# Nanobody designs against a bacterial nuclear transport factor 2 family protein

The surface covered by this nanobody was built from helices, strands and loops of the target, a bacterial protein of the nuclear transport factor 2 family. It combined a hydrophobic pocket with a rim of aromatic, polar and charged side chains.

Target sequence: MMQSNKEIAVSFLKDVSSGNVFEAYEKYASIEFKHHNLYYKGDLISLRNGMYESQQNFPHKILEVKQIIAEGDTVMTHSHVKLKQDDLGFILAHIFKIKDGKIIELWDFGQVIIENSPNENGPF

Starting nanobody: QVQLQESGGGSVQAGGSLRLSCVASGSISRIYKMDWYRQAPGKQRELVAGITSDGSTKYGDFVKGRFTISRDNAKNTVYLQMDSLKPEDTAVYYCAALVVLSPFADRYYWGHGTQVTVSS

Backbone model:
């Protein structure tokens, strides 16, 4: 019945990347949700609307969680995200603070995956 | 921030041709696609053509092979070659860039538009 904090973080990411943006926020976000994405105002509605617009522009995103770590109320995910099947994609990290089964705070950051990187180890 | 500057609009007789240009500047490395839209008086803005960063193109149904979108990556410029122009093509043509800020955050940036007038 109860989801772990790791499960909540992964389910939120899967829902927002698969066309269920409003549902993801309704299920998993606290009404006191705040975030630190520098492209939007810091309230829930601003980020939700931004994610919804992105899903409309890129309805076939592919998100794969590569690593996940949790300690206490904090979960960090490390993901490969493609906007469509043939993209190289992005390295994306999220940090979640989760209380009482709801996300109360979110950070995100990452890198665009580039061709011809000098790094022989690749992005993952 | 991305800035878009259109040029190449003007007046032409039906059957004529025009070539529109749109130069992108600013934080252009994150542009995922560039589009041309048009809006005639009293009508909704509609897609004319788009080109993604990998070169894939898309056209509005009304184009019917008359317009061609292309790009010059060295100049950060996208072109719309418009041939066999009809009076119905009269509109303001807008360049738009879809910028991916993160995988869950994108934003369209818009140019100021350039007038195309096709007289019968």
């Amino acid at each position: 019945m109860m989801q772990s904090n790791k499960e909540i973080a992964v389910s939120f990411l899967k829902d927002v990347s698969s066309g269920n943006v409003f549902e993801a926020y309704e299920k998993y976000a606290s009404i006191e949700f705040k975030h630190h994405n520098l492209y939007y105002k810091g309230d829930l509605i601003s980020l939700r609307n931004g994610m919804y617009e992105s899903q409309q522009n890129f309805p076939h995103k592919i998100l794969e969680v590569k690593q996940i770590i949790a300690e206490g109320d904090t979960v960090m995910t490390h993901s490969h995200v493609k906007l469509k099947q043939d993209d190289l994609g992005f390295i994306l990290a999220h940090i979640f603070k989760i209380k009482d089964g709801k996300i109360i705070e979110l950070w995100d950051f990452g890198q665009v995956i580039i061709e011809n990187s000098p790094n022989e180890n690749g992005p993952f | 921030q991305v800035q878009l500057q259109e040029s190449g609009g003007g007046s032409v007789q039906a059957g004529g041709s025009l070539r529109l240009s749109c130069v992108a500047s600013g934080s252009i490395s994150r542009i995922y696609k560039m589009d041309w839209y048009r809006q005639a008086p009293g009508k909704q803005r509609e897609l004319v053509a788009g080109i993604t960063s990998d070169g894939s193109t898309k056209y509005g149904d009304f184009v019917k092979g008359r317009f061609t979108i292309s790009r010059d990556n060295a100049k950060n410029t996208v072109y719309l070659q418009m041939d066999s122009l009809k009076p119905e093509d009269t509109a303001v043509y807008y360049c738009a860039a879809l910028v991916v800020l993160s995988p869950f955050a994108d934003r369209y940036y818009w140019g100021h538009g350039t007038q195309v007038t096709v007289s019968s």

All structures and outcomes here were computed, with each effect judged from a predicted interface rather than measured. Residues are numbered sequentially along each chain, without an antibody numbering scheme.

In the starting model, the binder's CDR3 placed Pro103 against target Val81, Phe90 and Leu92, and Phe104 among target Val16, Ser17, Met51, Leu63, Leu92 and His94. Binder Tyr32 rested on target Phe58 and Leu83, while binder Asp54 formed a salt bridge with target Lys84. Every change below was made in the binder and compared with the current lead, initially the starting nanobody.

## 1. Leu98→Val + Phe104→Thr

This pair gave a large predicted loss. In CDR3, Leu98 had lain against target Asn57 and Phe58, and Phe104 had occupied the pocket. The variant could not be placed reliably. Both replacements were smaller and probably gave up hydrophobic contact, but their effects could not be separated.

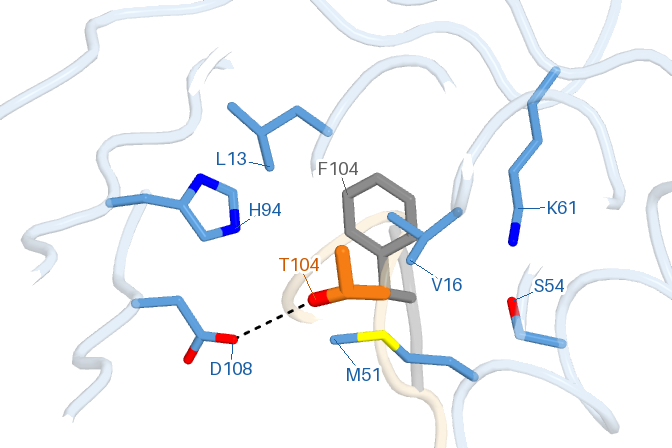
Phe104→Thr near target Val16, Met51 and His94, with the old side chain in gray, the new one in orange and target residues in blue. Dashes in these pictures mark polar contacts in a single prediction; a bond that most other predictions lack is treated as absent in the text.

## 2. Arg30→Phe + Pro103→Met + Phe104→Thr

A predicted loss followed. Arg30 in CDR1 had only grazed target Val112, whereas Pro103 and Phe104 had sat in the hydrophobic site. Again no dependable pose emerged. Thr104, shared with design 1, was a plausible cause, since a small polar side chain is a poor substitute for a buried ring.

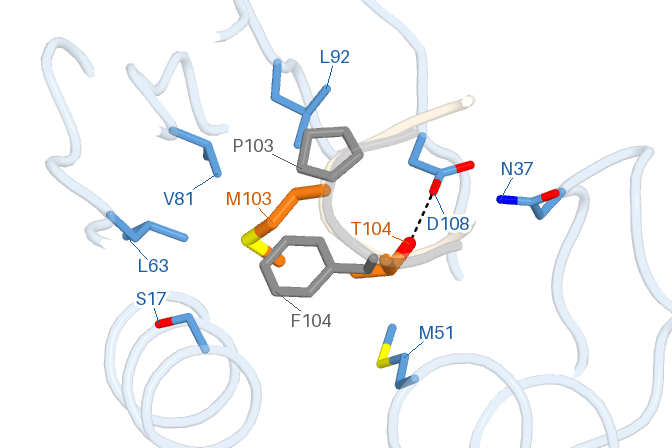
Phe104→Thr and Pro103→Met, with target Met51, Leu63, Val81 and Leu92.

## 3. Ser56→Arg + Thr57→Ile + Pro103→Ala

The prediction was essentially unchanged, and the current lead stayed. In CDR2, binder position 57 made no lasting contact before or after, while Arg56 brought a positive charge near target Lys84. Ala103 kept proline's packing on target Val81, Phe90 and Leu92 and its backbone hydrogen bond to Lys61, losing the one to Ser54. The proline ring therefore seemed dispensable.

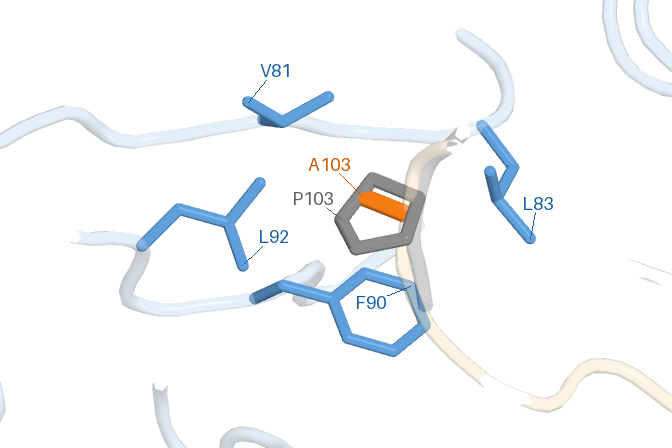
Pro103→Ala beside target Val81, Leu83, Phe90 and Leu92.

## 4. Val100→Ala

Neither a gain nor a loss was predicted, so Val100 was retained. The shorter CDR3 side chain still touched target Phe58 but no longer reached Leu83. Meanwhile, binder Arg30 gained a salt bridge with target Asp87 and packing on Phe90 and Val112, which may have compensated.

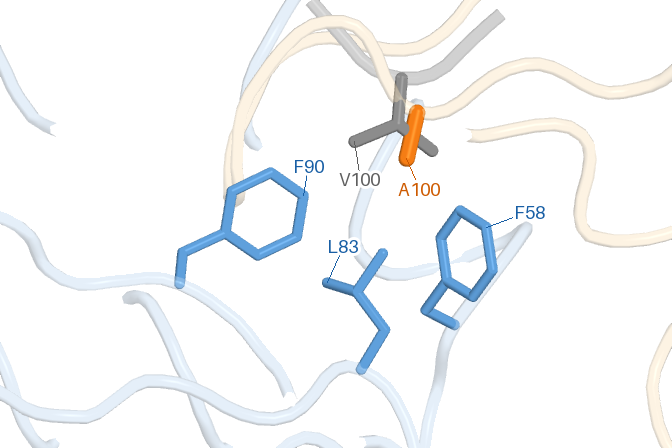
Val100→Ala with target Phe58, Leu83 and Phe90.

## 5. Leu101→Trp + Pro103→Trp + Ala105→Trp

The three tryptophans brought a large predicted loss. Leu101 and Ala105 had rested on target Tyr39 and Tyr40 respectively, with Pro103 against the strands. The model found no convincing arrangement for the variant, perhaps because so much added bulk could not fit around the tip of CDR3.

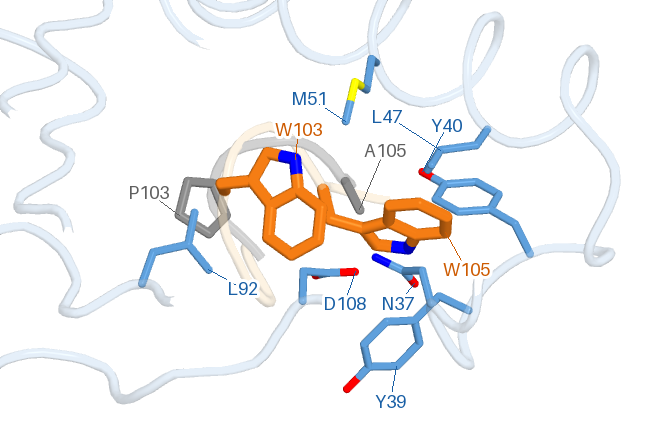
Pro103→Trp and Ala105→Trp, laid onto the earlier design's pose, with target Tyr39, Tyr40, Met51 and Leu92.

## 6. Tyr32→Trp + Tyr108→Trp

These changes produced a predicted gain and became the current lead. In CDR1, Trp32 kept tyrosine's packing on target Phe58 and Leu83 and extended it to Lys84 and Asp87. In CDR3, binder Trp108 formed a hydrogen bond with target Asn57, which the tyrosine had hardly reached. Either larger ring could have helped by engaging more of the rim.

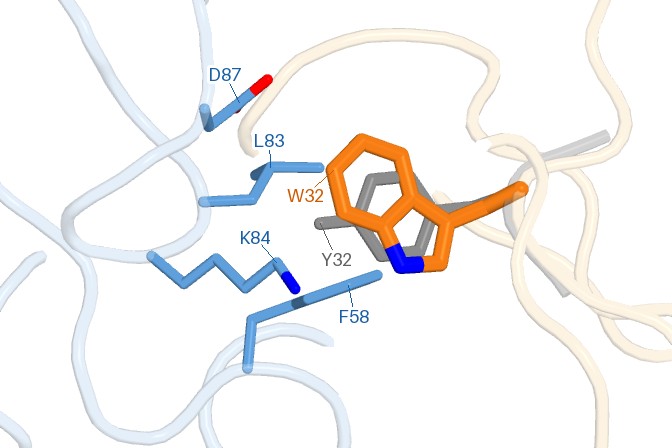
Tyr32→Trp next to target Phe58, Leu83, Lys84 and Asp87.

## 7. Phe104→Met + Asp106→Ser

The outcome was a predicted loss. Met104 held on to target Met51 and Leu92 but gave up Val16, Ser17, Leu63 and a backbone hydrogen bond to Tyr40. Ser106, also in CDR3, kept aspartate's hydrogen bond to target Asn57 but not the one to Ser54. Binder Pro103 and Arg107 lost hydrogen bonds too, suggesting a more loosely seated loop.

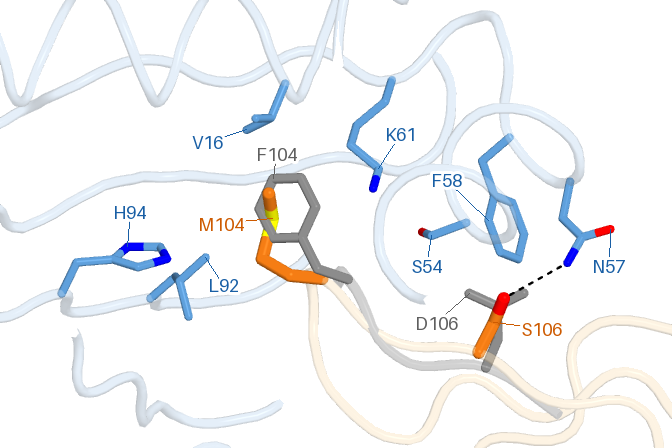
Phe104→Met and Asp106→Ser among target Val16, Ser54, Asn57 and Leu92.

## 8. Ser102→Met

Methionine gave a predicted gain and was carried forward. Ser102 in CDR3 had merely brushed target Asn37, Tyr39 and Asp108, whereas Met102 packed on Tyr39, Asp108 and Phe109. Its long, flexible side chain apparently filled unused space. The gain came even though binder Pro103 lost its backbone hydrogen bonds and Phe104 traded target Leu63 for Lys61.

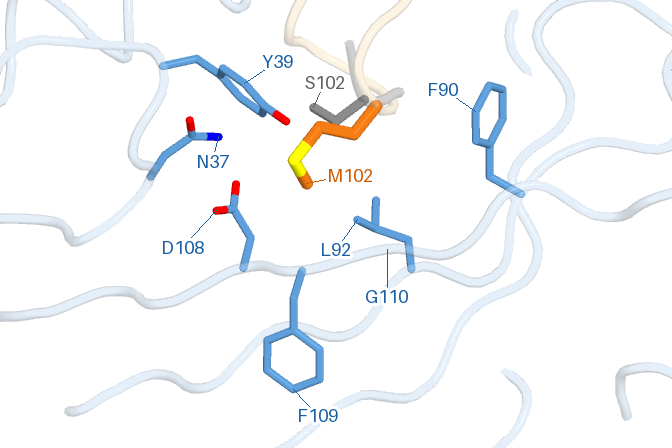
Ser102→Met with target Asn37, Tyr39, Asp108 and Phe109.

## 9. Trp32→Arg + Pro103→Val + Phe104→Trp

A predicted gain made this combination the current lead. Arg32 still lay on target Phe58 and Leu83, reached Phe90 and formed a salt bridge with Asp87. Val103 preserved proline's packing. Trp104 kept the contacts of phenylalanine, added target Leu13 and His94, and both packed on and hydrogen-bonded to Gln55.

Binder Lys33 also engaged target Phe58 and the backbone of Asn57. A fuller pocket and the new charge pair were both plausible contributors, though this design isolated neither.

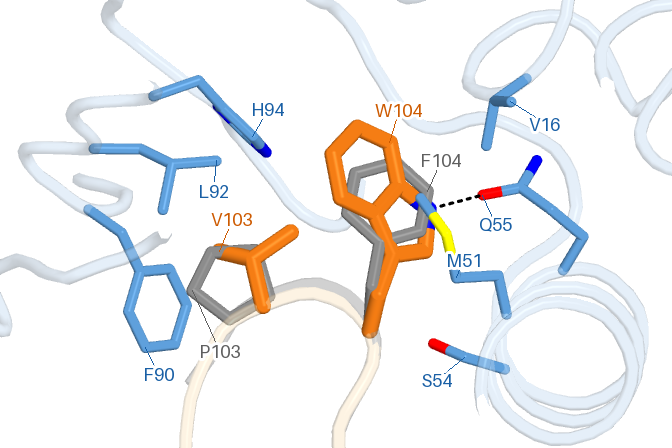
Phe104→Trp and Pro103→Val with target Val16, Met51, Gln55, Phe90 and His94.

## 10. Arg32→Trp + Leu98→Gln

Together these led to a predicted loss. Trp32 packed on target Phe58, Leu83 and Lys84 but could not form the salt bridge with Asp87, which passed to binder Arg30. Polar Gln98 scarcely met target Asn57 and Phe58, where leucine had packed, and binder Lys33 lost its contacts there. Since Trp32 had served in earlier leads, poorer coverage of this patch may have mattered as much as the reversion.

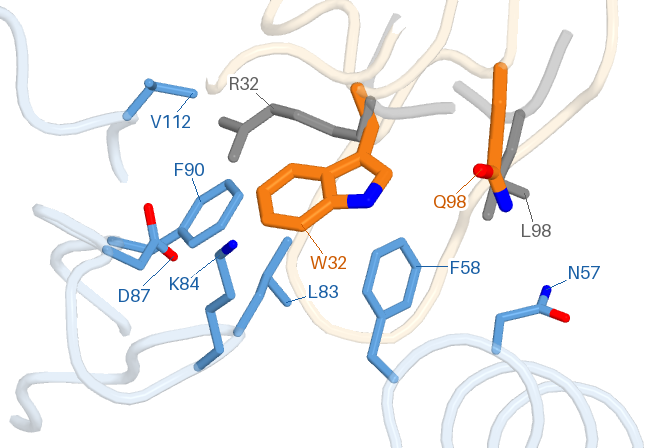
Arg32→Trp and Leu98→Gln near target Asn57, Phe58, Leu83 and Asp87.

## 11. Trp104→His

This single change caused a large predicted loss. His104 retained target Val16, Met51, Lys61 and the backbone hydrogen bond to Tyr40, but lost Leu13, Ser17, Gln55, Leu92 and His94. The smaller, more polar ring probably left the pocket underfilled.

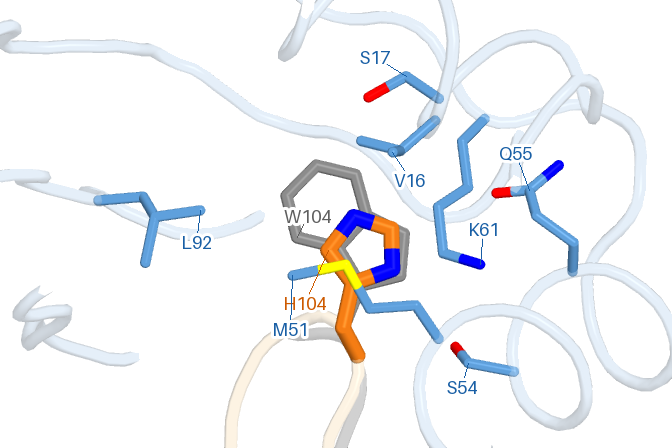
Trp104→His among target Val16, Met51, Gln55, Lys61 and Leu92.

## 12. Trp104→Met

The predicted loss was large here as well. Tryptophan had spanned the pocket from target Leu13 to His94, whereas methionine yielded no trustworthy pose. Along with design 7, this suggested that hydrophobicity was insufficient without a broad, rigid ring.

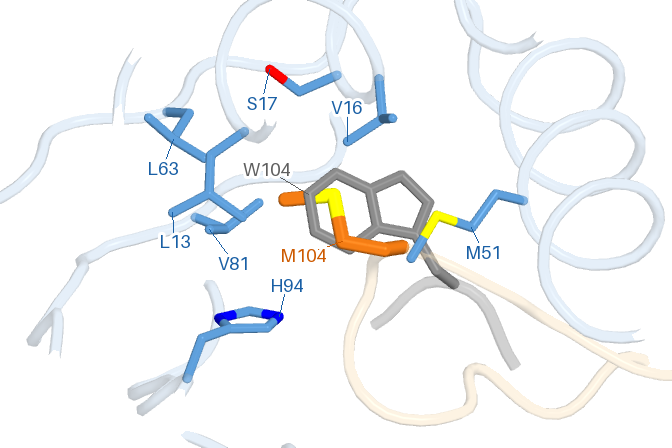
Trp104→Met with target Leu13, Val16, Met51 and His94.

## 13. Ser56→Pro + Leu101→Ile

The pair resulted in a predicted loss. Binder position 56 stayed clear of the target, and Ile101 packed on target Tyr39 as leucine had. Binder Met102 exchanged target Phe109 for Phe90, Leu92 and Gln111, while Trp104 lost Leu13. A shift in CDR3 was possible, but the contacts at the changed positions did not explain the result.

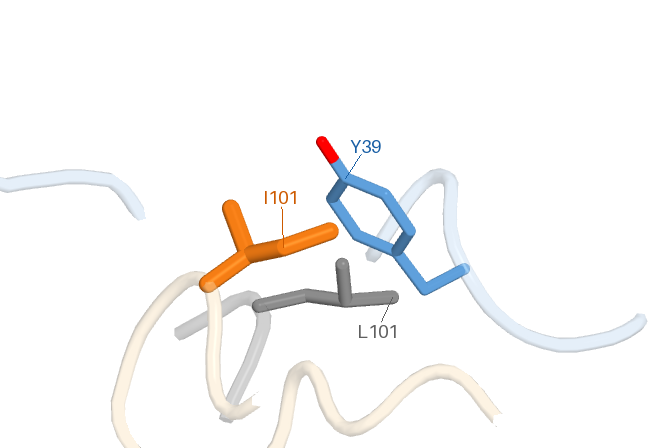
Leu101→Ile beside target Tyr39.

## 14. Leu101→Phe + Asp106→Gly

A large loss was predicted. Phe101 maintained the packing on target Tyr39. Gly106 lost aspartate's hydrogen bonds to target Ser54 and Asn57 and only skimmed Tyr40, while binder Lys33 left target Phe58. Removing a polar anchor and making the loop more flexible was the likelier explanation, although Phe101 could not be excluded.

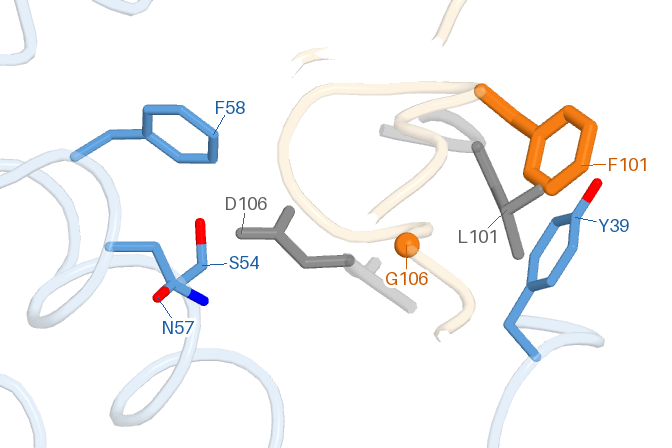
Asp106→Gly and Leu101→Phe with target Tyr39, Ser54, Asn57 and Phe58.

## 15. Ile28→Thr

The prediction stayed about level, and the change was not kept. Neither side chain at this CDR1 position made sustained contact with the target, which probably explained why the added polarity mattered so little.

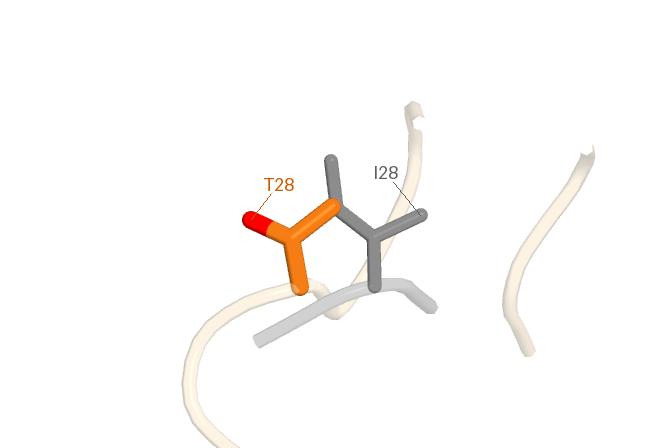
Ile28→Thr, with no target residue close enough to be drawn.

## 16. Met102→Phe + Ala105→Phe

The two phenylalanines gave a large predicted loss. Phe102 left target Tyr39 and Asp108, kept Phe109 and picked up Phe90, Leu92, Gly110 and Gln111. Phe105 touched target Tyr39 and Tyr40, as alanine had. Between them, binder Trp104 lost target Leu13 and His94, so the bulkier neighbors may have compromised its fit in the pocket.

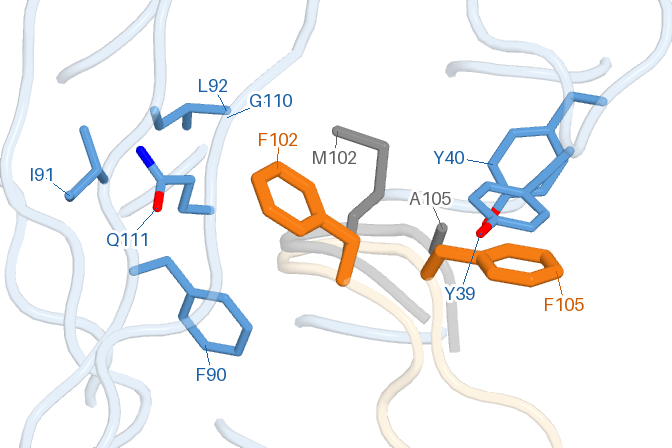
Met102→Phe and Ala105→Phe with target Tyr39, Tyr40, Phe90, Leu92 and Gln111.

## 17. Arg30→Phe + Lys33→Ala + Trp104→Tyr

This combination showed a large predicted loss. The pose shifted, with Phe30 meeting target Phe58 and Lys84 where arginine had touched Val112. Ala33 lost lysine's contacts with target Asn57 and Phe58, and the salt bridge from binder Asp54 to target Lys84 broke.

Tyr104 packed on target Leu47, Met51 and Asp108 and hydrogen-bonded to His94 and Asp108, abandoning most of tryptophan's partners. Its hydroxyl may have steered the ring toward polar groups, though the CDR1 changes could also have moved the binder.

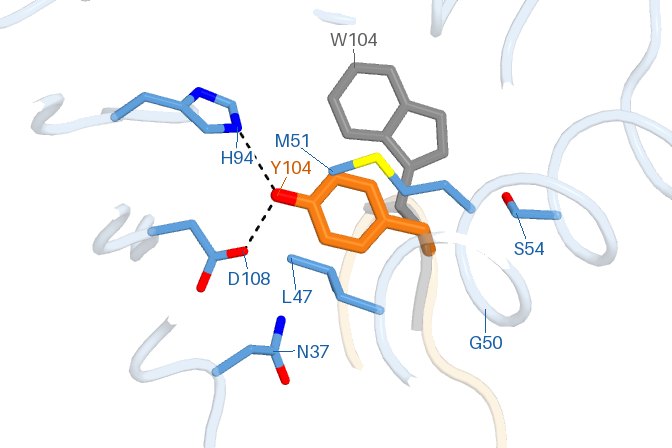
Trp104→Tyr with target Leu47, Met51, His94 and Asp108.

## The final design

Design 9 was the best overall, with a large predicted gain over the start and a moderately confident modelled interface. Its net changes were Tyr32→Arg + Ser102→Met + Pro103→Val + Phe104→Trp + Tyr108→Trp.

Final nanobody: QVQLQESGGGSVQAGGSLRLSCVASGSISRIRKMDWYRQAPGKQRELVAGITSDGSTKYGDFVKGRFTISRDNAKNTVYLQMDSLKPEDTAVYYCAALVVLMVWADRWYWGHGTQVTVSS

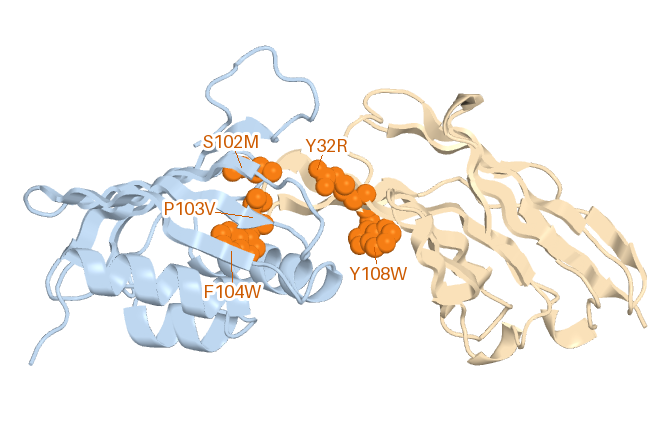
The whole final complex, with the target in pale blue, the binder in pale orange and side chains that differ from the start as orange spheres.

## What this target wants from a binder

The predictions favored a large, mostly nonpolar ring at binder position 104. Tryptophan covered the pocket most fully while hydrogen-bonding to target Gln55, and phenylalanine was workable. Every design with threonine, methionine, histidine or tyrosine there showed a predicted loss.

Around that anchor, they favored flexible Met102 against target Tyr39, Asp108 and Phe109, and a compact nonpolar residue at 103 against Val81, Phe90 and Leu92. Leu101 and small Ala105 suited the target's Tyr39 and Tyr40.

On the rim, the favored arrangement had binder Leu98 and Lys33 over target Asn57 and Phe58, with Asp106 hydrogen-bonded to Ser54 and Asn57. Binder Arg32 and Asp54 supplied opposite charges for target Asp87 and Lys84. These preferences were less certain because none was tested alone.

The models argued against underfilling the pocket, crowding its anchor with several bulky rings, or stripping the hydrogen-bonding side chain from binder position 106.